# Reading a nanobody's grip on a sulfur-carrier-like protein

The target is a MoaD/ThiS family protein from Betaproteobacteria. Members of this family are typically small, ubiquitin-like sulfur carriers.

Target sequence: MTINVRMILQPPLDSLANNSEYEQEIGNNCTVYGALRDICESYPRLREQLFQGEGLSPFIHIFLNGDLIPSERCKDKHLAEQDELCLLTAIRGG

The binder is a nanobody, a single antibody domain that reaches its target mainly through three loops, CDR1, CDR2 and CDR3. Residues are numbered sequentially along each chain, not by an antibody scheme.

Starting binder: QVQLQESGGGLVQPGGSLRLSCAASGSKSFYQFMGWYRQAPGKQREPVAISEAGEPPEYAEPVKGRFTISRDNAQNKVYLQMNSLKPEDTAVYYCWLAQSGTPRFSWGQGTQVTVSS

A model of the two together, with the target as the first chain:
């Protein structure tokens, strides 16, 4: 059983995936972390920005339905039908 | 539903200063993130400064020490003070915000900043 979620990539991340916004079909118990891993199988250059090894990059802000999700909660936060994930590049040195 | 209005752009000589303003209209909701992006001719839109409520601001390395972001939470405004401007700062500057309970960032229409002699 699958659900549809919307992925939204803010610049410059959108240039690494060919689209700034698209729907992703995922398993109905998928976590935020799992969805991000799944999208990166289609977009290797995006993976280099989102991940450092097995962990999420500290240079990415992740929003679920407009609410910031701390990186340590992404493996515990499950997605639902029609959820929207938005990715924003964090700025170093702030 | 939220509309963003930028102002303060213009033509300035190298070494000059400009102050950009952005007002969020419509809903008076609290905004966790507000900030500025810019897009130079022929380049990708890039982040410049990010204001997260309750946290220190983030700045892109090329502008650190020269630009200052600030916000007025009571009026849902964000400002960008740009000092010691350089020709490479020439770009359209866009205000943006993230609104809790909506899935998308809201963007302004942009304001042109041109730094040239």

The site mixes greasy and charged surface. Target residues F63, C86 and L88 sit on strands, with H61 beside them and the acidic E21 and E84 nearby. Loops supply Q10, P11, G66, D67, L68 and I91. In the starting design, binder residue F33 (CDR1) lies against the greasy patch, E58 (CDR2) reaches H61 and I91, and R104 and F105 (CDR3) cover the acidic and greasy parts.

Everything here, structures and outcomes alike, is computed by a model and likely at best; none of it has been measured. Each round tests one replacement against the running best.

## CDR1 and CDR2 over H61, L68 and I91

Versus the running best, F to Q at position 33 is predicted to bind worse. In the starting design, F33 rests on target residues H61, F63 and L68. With Q33 the model finds no pose it trusts, so no new contacts can be read. A likely reason is that a polar side chain suits this greasy pocket poorly. The starting design stays.

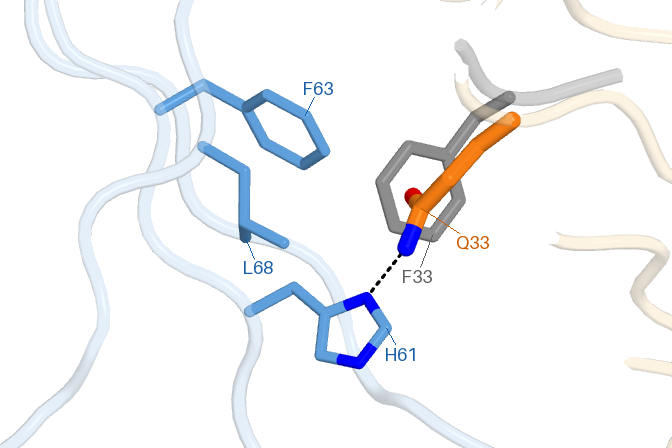
F to Q at position 33, with the old side chain in gray, the new one in orange and target residues H61, F63 and L68 in blue. The close-ups each come from a single predicted structure, whose polar contacts are dashed; the text goes by what most predictions agree on, which may be fewer bonds.

For E to Q at position 58, the predicted effect on binding is unfavorable. E58, in CDR2, hydrogen-bonds to H61 and to the backbone of I91, and also touches I91's side chain. Q58 is close in size but carries no charge, and the model cannot place the complex with confidence. The lost charge may matter, though without a reliable pose that stays a guess. The starting design is kept again.

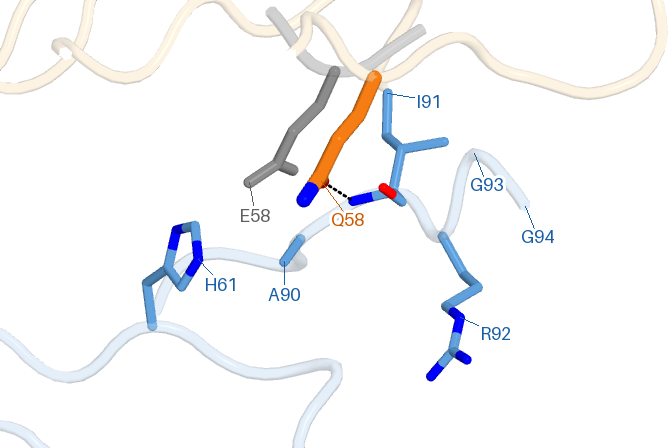
E to Q at position 58, near target residues H61, I91 and their neighbors.

E to Y at position 52 alters CDR2, and the binder's grip on the target is predicted to be much tighter. E52 merely grazes L68, whereas Y52 hydrogen-bonds to H61 and lies against both H61 and L68. The whole pose shifts too: Y37 trades its bond to the backbone of P11 for one to the backbone of T89, and E58 lets go of H61. The gain plausibly comes from an aromatic ring with a polar tip meeting a site that offers both kinds of contact. Y52 is carried forward.

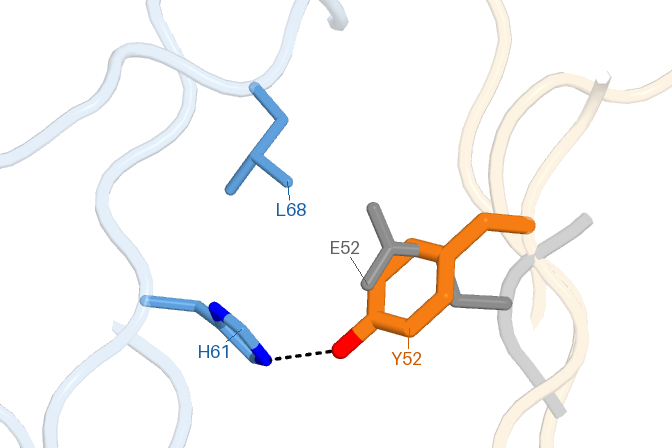
E to Y at position 52, with target residues H61 and L68.

## CDR3 over the strands

Versus the running best, F to V at position 105 is predicted to bind far worse. F105, in CDR3, covers I8, F63, G66 and C86 on the target; V105 reaches only Q10 and C86. Some contacts appear elsewhere, including a hydrogen bond from S100 to D67, but F33 loses H61. The smaller side chain probably leaves too much greasy surface uncovered. F105 stays.

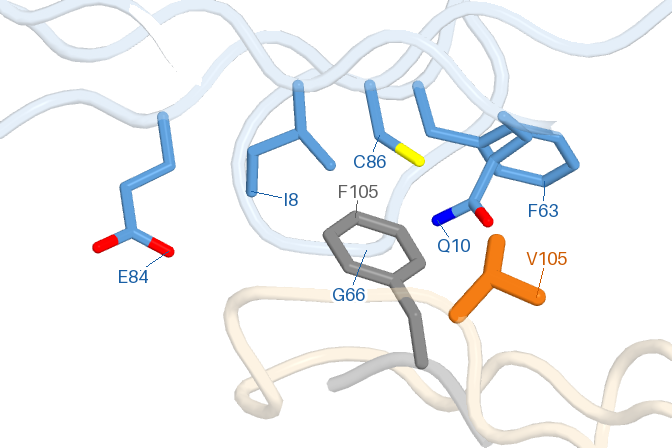
F to V at position 105, among target residues I8, Q10, F63, G66, E84 and C86.

For R to G at position 104, the predicted effect on binding is strongly unfavorable. R104 forms a salt bridge with E84 and rests along N65 and G66. Glycine has no side chain to do any of this, and no trustworthy pose emerges. Losing the positive charge opposite an acidic residue is a reasonable explanation. The running best is unchanged.

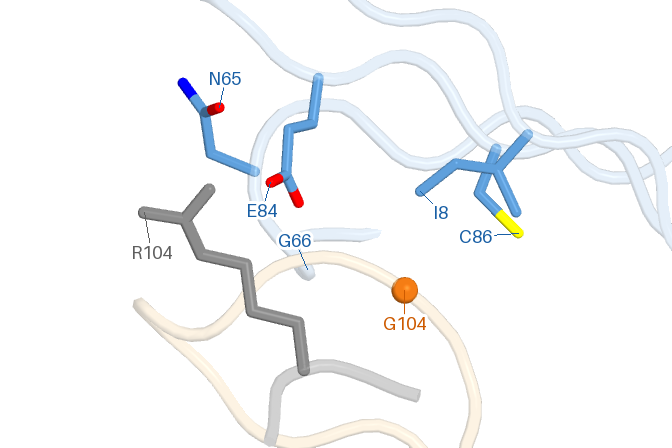
R to G at position 104, laid onto the earlier design's pose, near target residues N65, G66 and E84.

## CDR2 again: positions 52 and 58

Y to F at position 52 alters the binder by a single hydroxyl group, and its grip on the target is predicted to be much looser. Y52 hydrogen-bonds to H61 and touches L68; F52 keeps only the contact with H61. The pose shifts as well, with F33 leaving H61 and Y37 returning from T89 to P11. Because phenylalanine cannot make the hydrogen bond, the hydroxyl appears to be important here. Y52 remains.

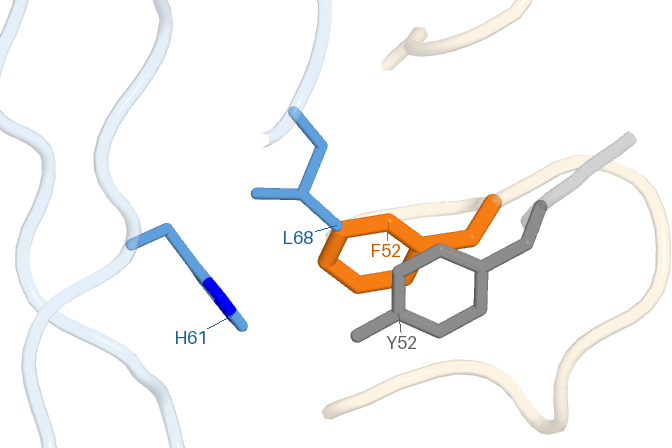
Y to F at position 52, with target residues H61 and L68.

Versus the running best, E to I at position 58 is predicted to bind far worse. E58 now only skims I91, so there is little direct contact to lose, and I58 gives no dependable pose. The contacts don't explain so large a drop. Like Q58, however, I58 lacks the negative charge. E58 stays.

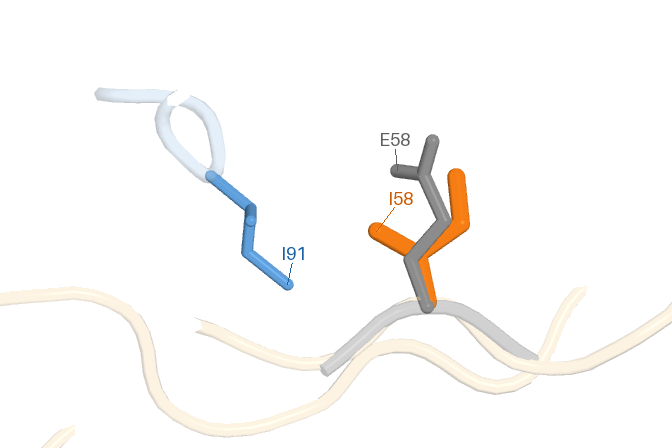
E to I at position 58, laid onto the earlier design's pose, with target residue I91.

## The aromatic at position 33

For F to Y at position 33, the predicted effect on binding is strongly unfavorable. In the running best, F33 touches H61, F63 and L88. Y33 keeps F63, moves onto L68 and hydrogen-bonds to that residue's backbone, but gives up H61 and L88. F105 also loses I8 and G66. One new hydrogen bond evidently doesn't pay for this, perhaps because the added polar group fits the greasy pocket badly. F33 is retained.

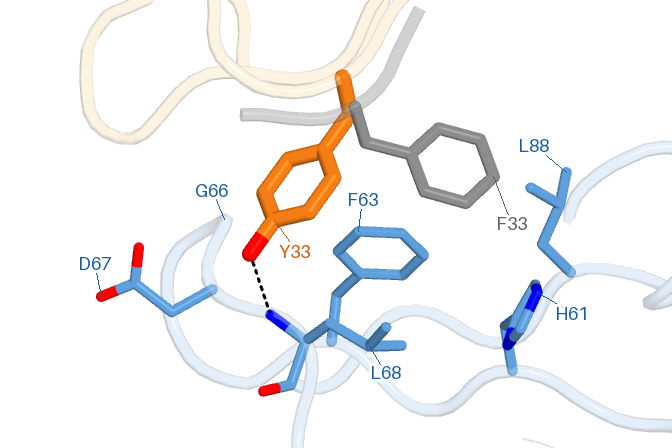
F to Y at position 33, with target residues H61, F63, L68 and L88 among those drawn.

F to W at position 33 alters the same spot with a larger ring, and the binder's grip is predicted to be much looser. W33 spreads over F63, G66, D67 and L68, yet misses H61 and L88. R104 gains a salt bridge with E21 but slips off N65 and G66. The extra bulk probably doesn't fit where phenylalanine does. The running best stands.

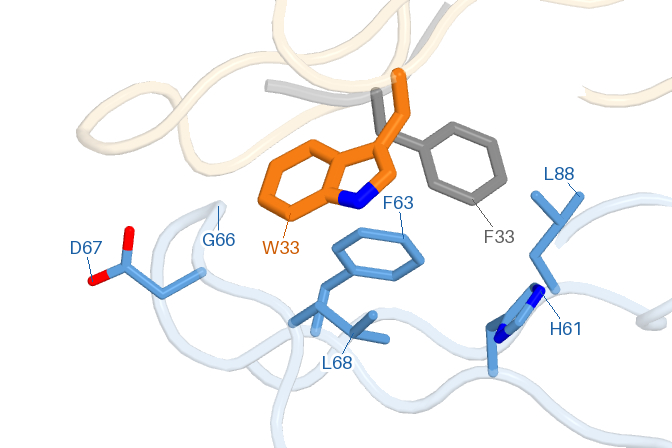
F to W at position 33, with target residues H61, F63, G66, D67, L68 and L88.

## Charge in CDR3, and the edge of CDR1

Versus the running best, R to M at position 104 is predicted to bind far worse. Methionine is long and flexible but uncharged, so it cannot replace the salt bridge with E84. As with G104, the model offers no confident placement. Since M104 keeps much of the length, charge looks like the more important feature. R104 stays.

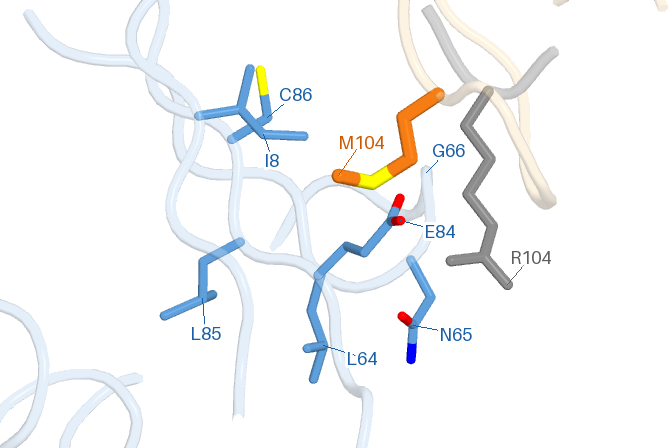
R to M at position 104, with target residues N65, G66 and E84 among those drawn.

For S to G at position 29, the predicted effect on binding is favorable. Neither S29 nor G29, in CDR1, holds a steady contact with the target, so any benefit must be indirect. Elsewhere, S100 gains a hydrogen bond to D67, G101 pairs backbone to backbone with N65, and R104 reaches I8 while leaving N65 and G66. How a change at position 29 brings this about is not clear from the contacts. G29 joins Y52 in the running best.

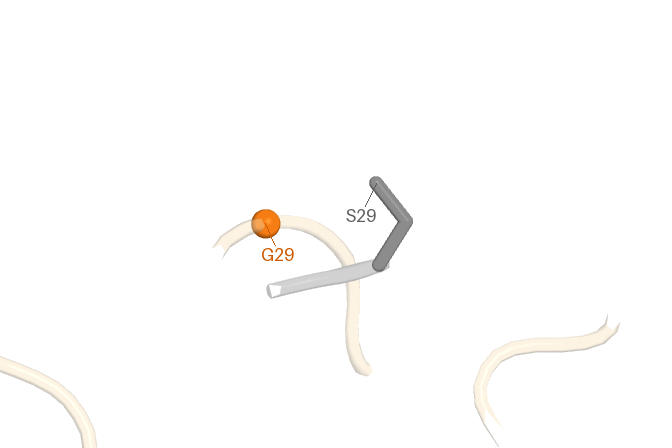
S to G at position 29, where no target residue is close enough to be drawn.

F to T at position 33 alters the binder's greasy CDR1 contact, and its grip on the target is predicted to be much looser. T33 still touches F63 but loses H61 and L88, and W96 drops Q10. A small, partly polar side chain likely covers too little here. F33 is kept.

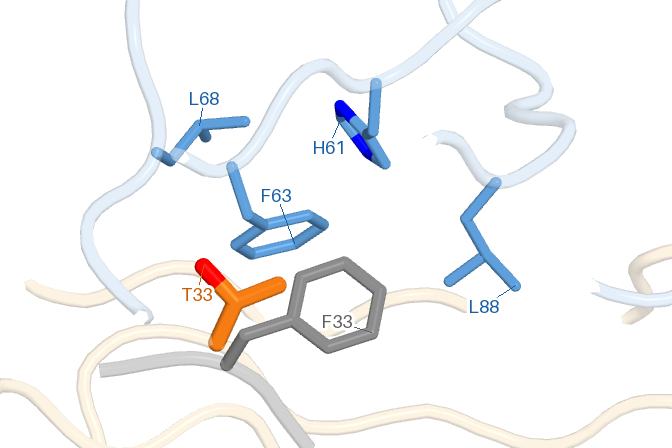
F to T at position 33, with target residues H61, F63, L68 and L88.

## CDR3 and its neighbors

Versus the running best, A to M at position 98 is predicted to bind far worse. A98 touches F63, and M98 touches both F63 and G66, so the local contact actually grows. Around it, though, F33 loses L88, Y52 loses L68 and W96 loses Q10. The larger side chain may be crowding its neighbors. A98 stays.

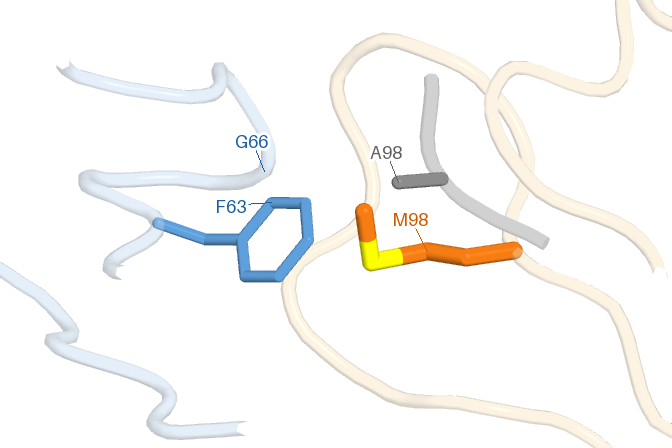
A to M at position 98, with target residues F63 and G66.

For Q to Y at position 32, the predicted effect on binding is strongly unfavorable. Q32, in CDR1, hydrogen-bonds to the backbone of G66 and lies against D67. Y32 swaps both for F63, while the S100 bond to D67 and the G101 pairing with N65 disappear. Losing polar contacts along this loop is a likely cause. Q32 remains.

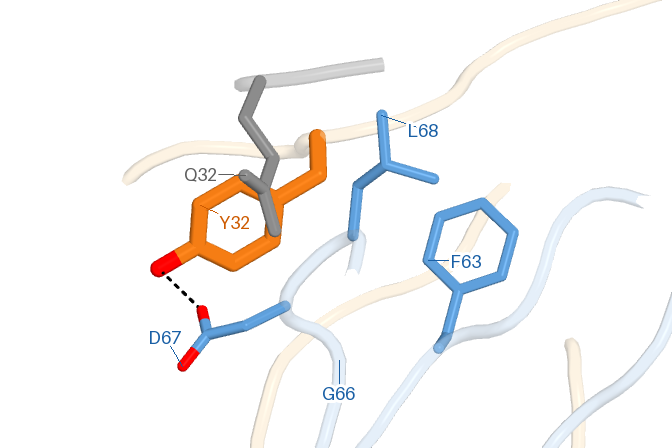
Q to Y at position 32, with target residues F63, G66, D67 and L68.

Y to S at position 59 alters the edge of CDR2, and the binder's grip is predicted to be much looser. Both Y59 and S59 only brush I91, so the direct contacts don't account for the result. The losses lie elsewhere: F33 leaves H61, Y37 loses the backbone of T89, and W107 leaves L88. Y59 is kept.

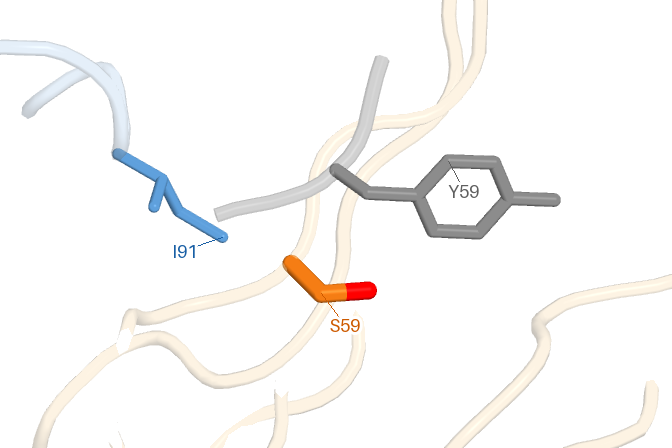
Y to S at position 59, with target residue I91.

Versus the running best, W to T at position 96 is predicted to bind far worse. W96 covers Q10 and L88, while T96 has no steady contact with the target. F105 picks up F63 and C86, but that doesn't appear to compensate for the lost aromatic surface. W96 stays.

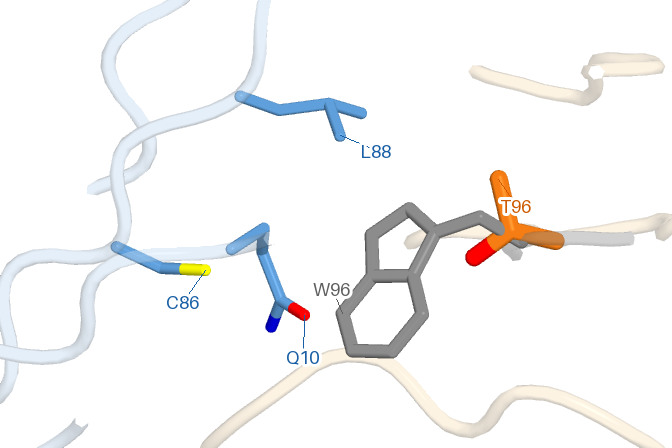
W to T at position 96, with target residues Q10, C86 and L88.

For I to F at position 50, the predicted effect on binding is strongly unfavorable. F50 keeps I91 and adds L88, and E58 regains its bonds to H61 and the backbone of I91. But the pose shifts: F33 leaves H61, and Y37 loses both L88 and the backbone of T89. The bulkier ring may force that shift. I50 is retained.

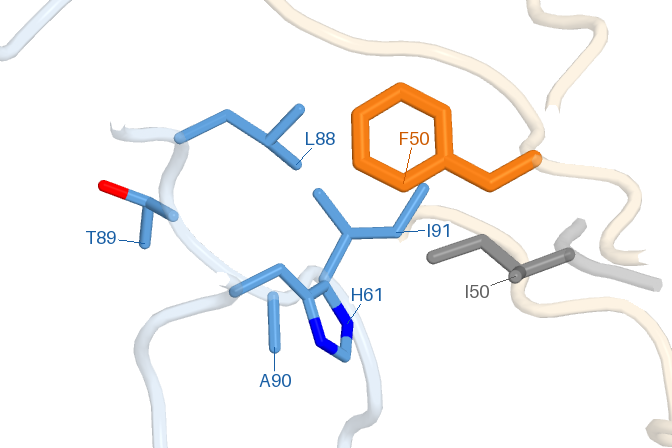
I to F at position 50, with target residues H61, L88, T89, A90 and I91.

The overall best is therefore the starting design with Y52 and G29, predicted to bind far better than the start, with moderate confidence in its interface.

Best design: QVQLQESGGGLVQPGGSLRLSCAASGSKGFYQFMGWYRQAPGKQREPVAISYAGEPPEYAEPVKGRFTISRDNAQNKVYLQMNSLKPEDTAVYYCWLAQSGTPRFSWGQGTQVTVSS

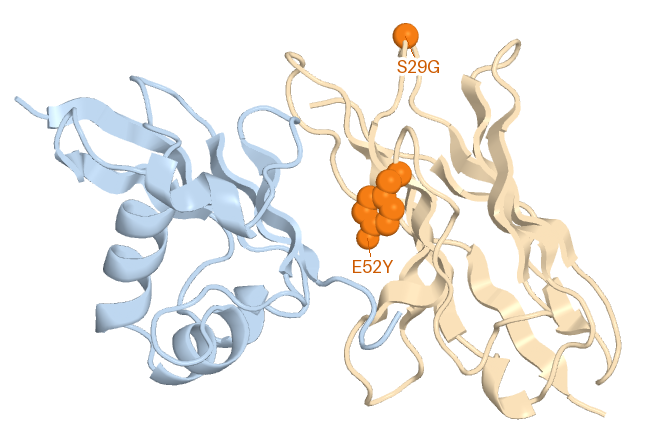
The whole complex, target in pale blue and binder in pale orange, with the side chains that differ from the start as orange spheres.

## What this target wants from a binder

The predictions favor an aromatic, greasy center. Position 33 wants phenylalanine itself: Q, Y, W and T all fare worse, so neither added polarity, extra bulk nor a smaller side chain helps. F105 and W96 also seem to need their broad surfaces, though only one smaller replacement was tried at each.

Around that center, polar groups need to be specific. Position 52 favors tyrosine, whose ring and hydroxyl both seem to count against H61 and L68. Position 104 favors arginine, facing the acidic E84 and E21. Position 58 favors glutamate, for reasons the contacts only partly show. Q32 suits the G66 and D67 loop.

Fit matters as much as contact. The predictions favor keeping A98 small and I50 unchanged, since larger side chains there gain local contacts yet lose others. Positions 29 and 59 show that residues with little or no contact can still matter, for reasons that remain open. What to avoid, then, is uncharged side chains at 104 and 58, polar ones at 33, and added bulk where the fit is already close.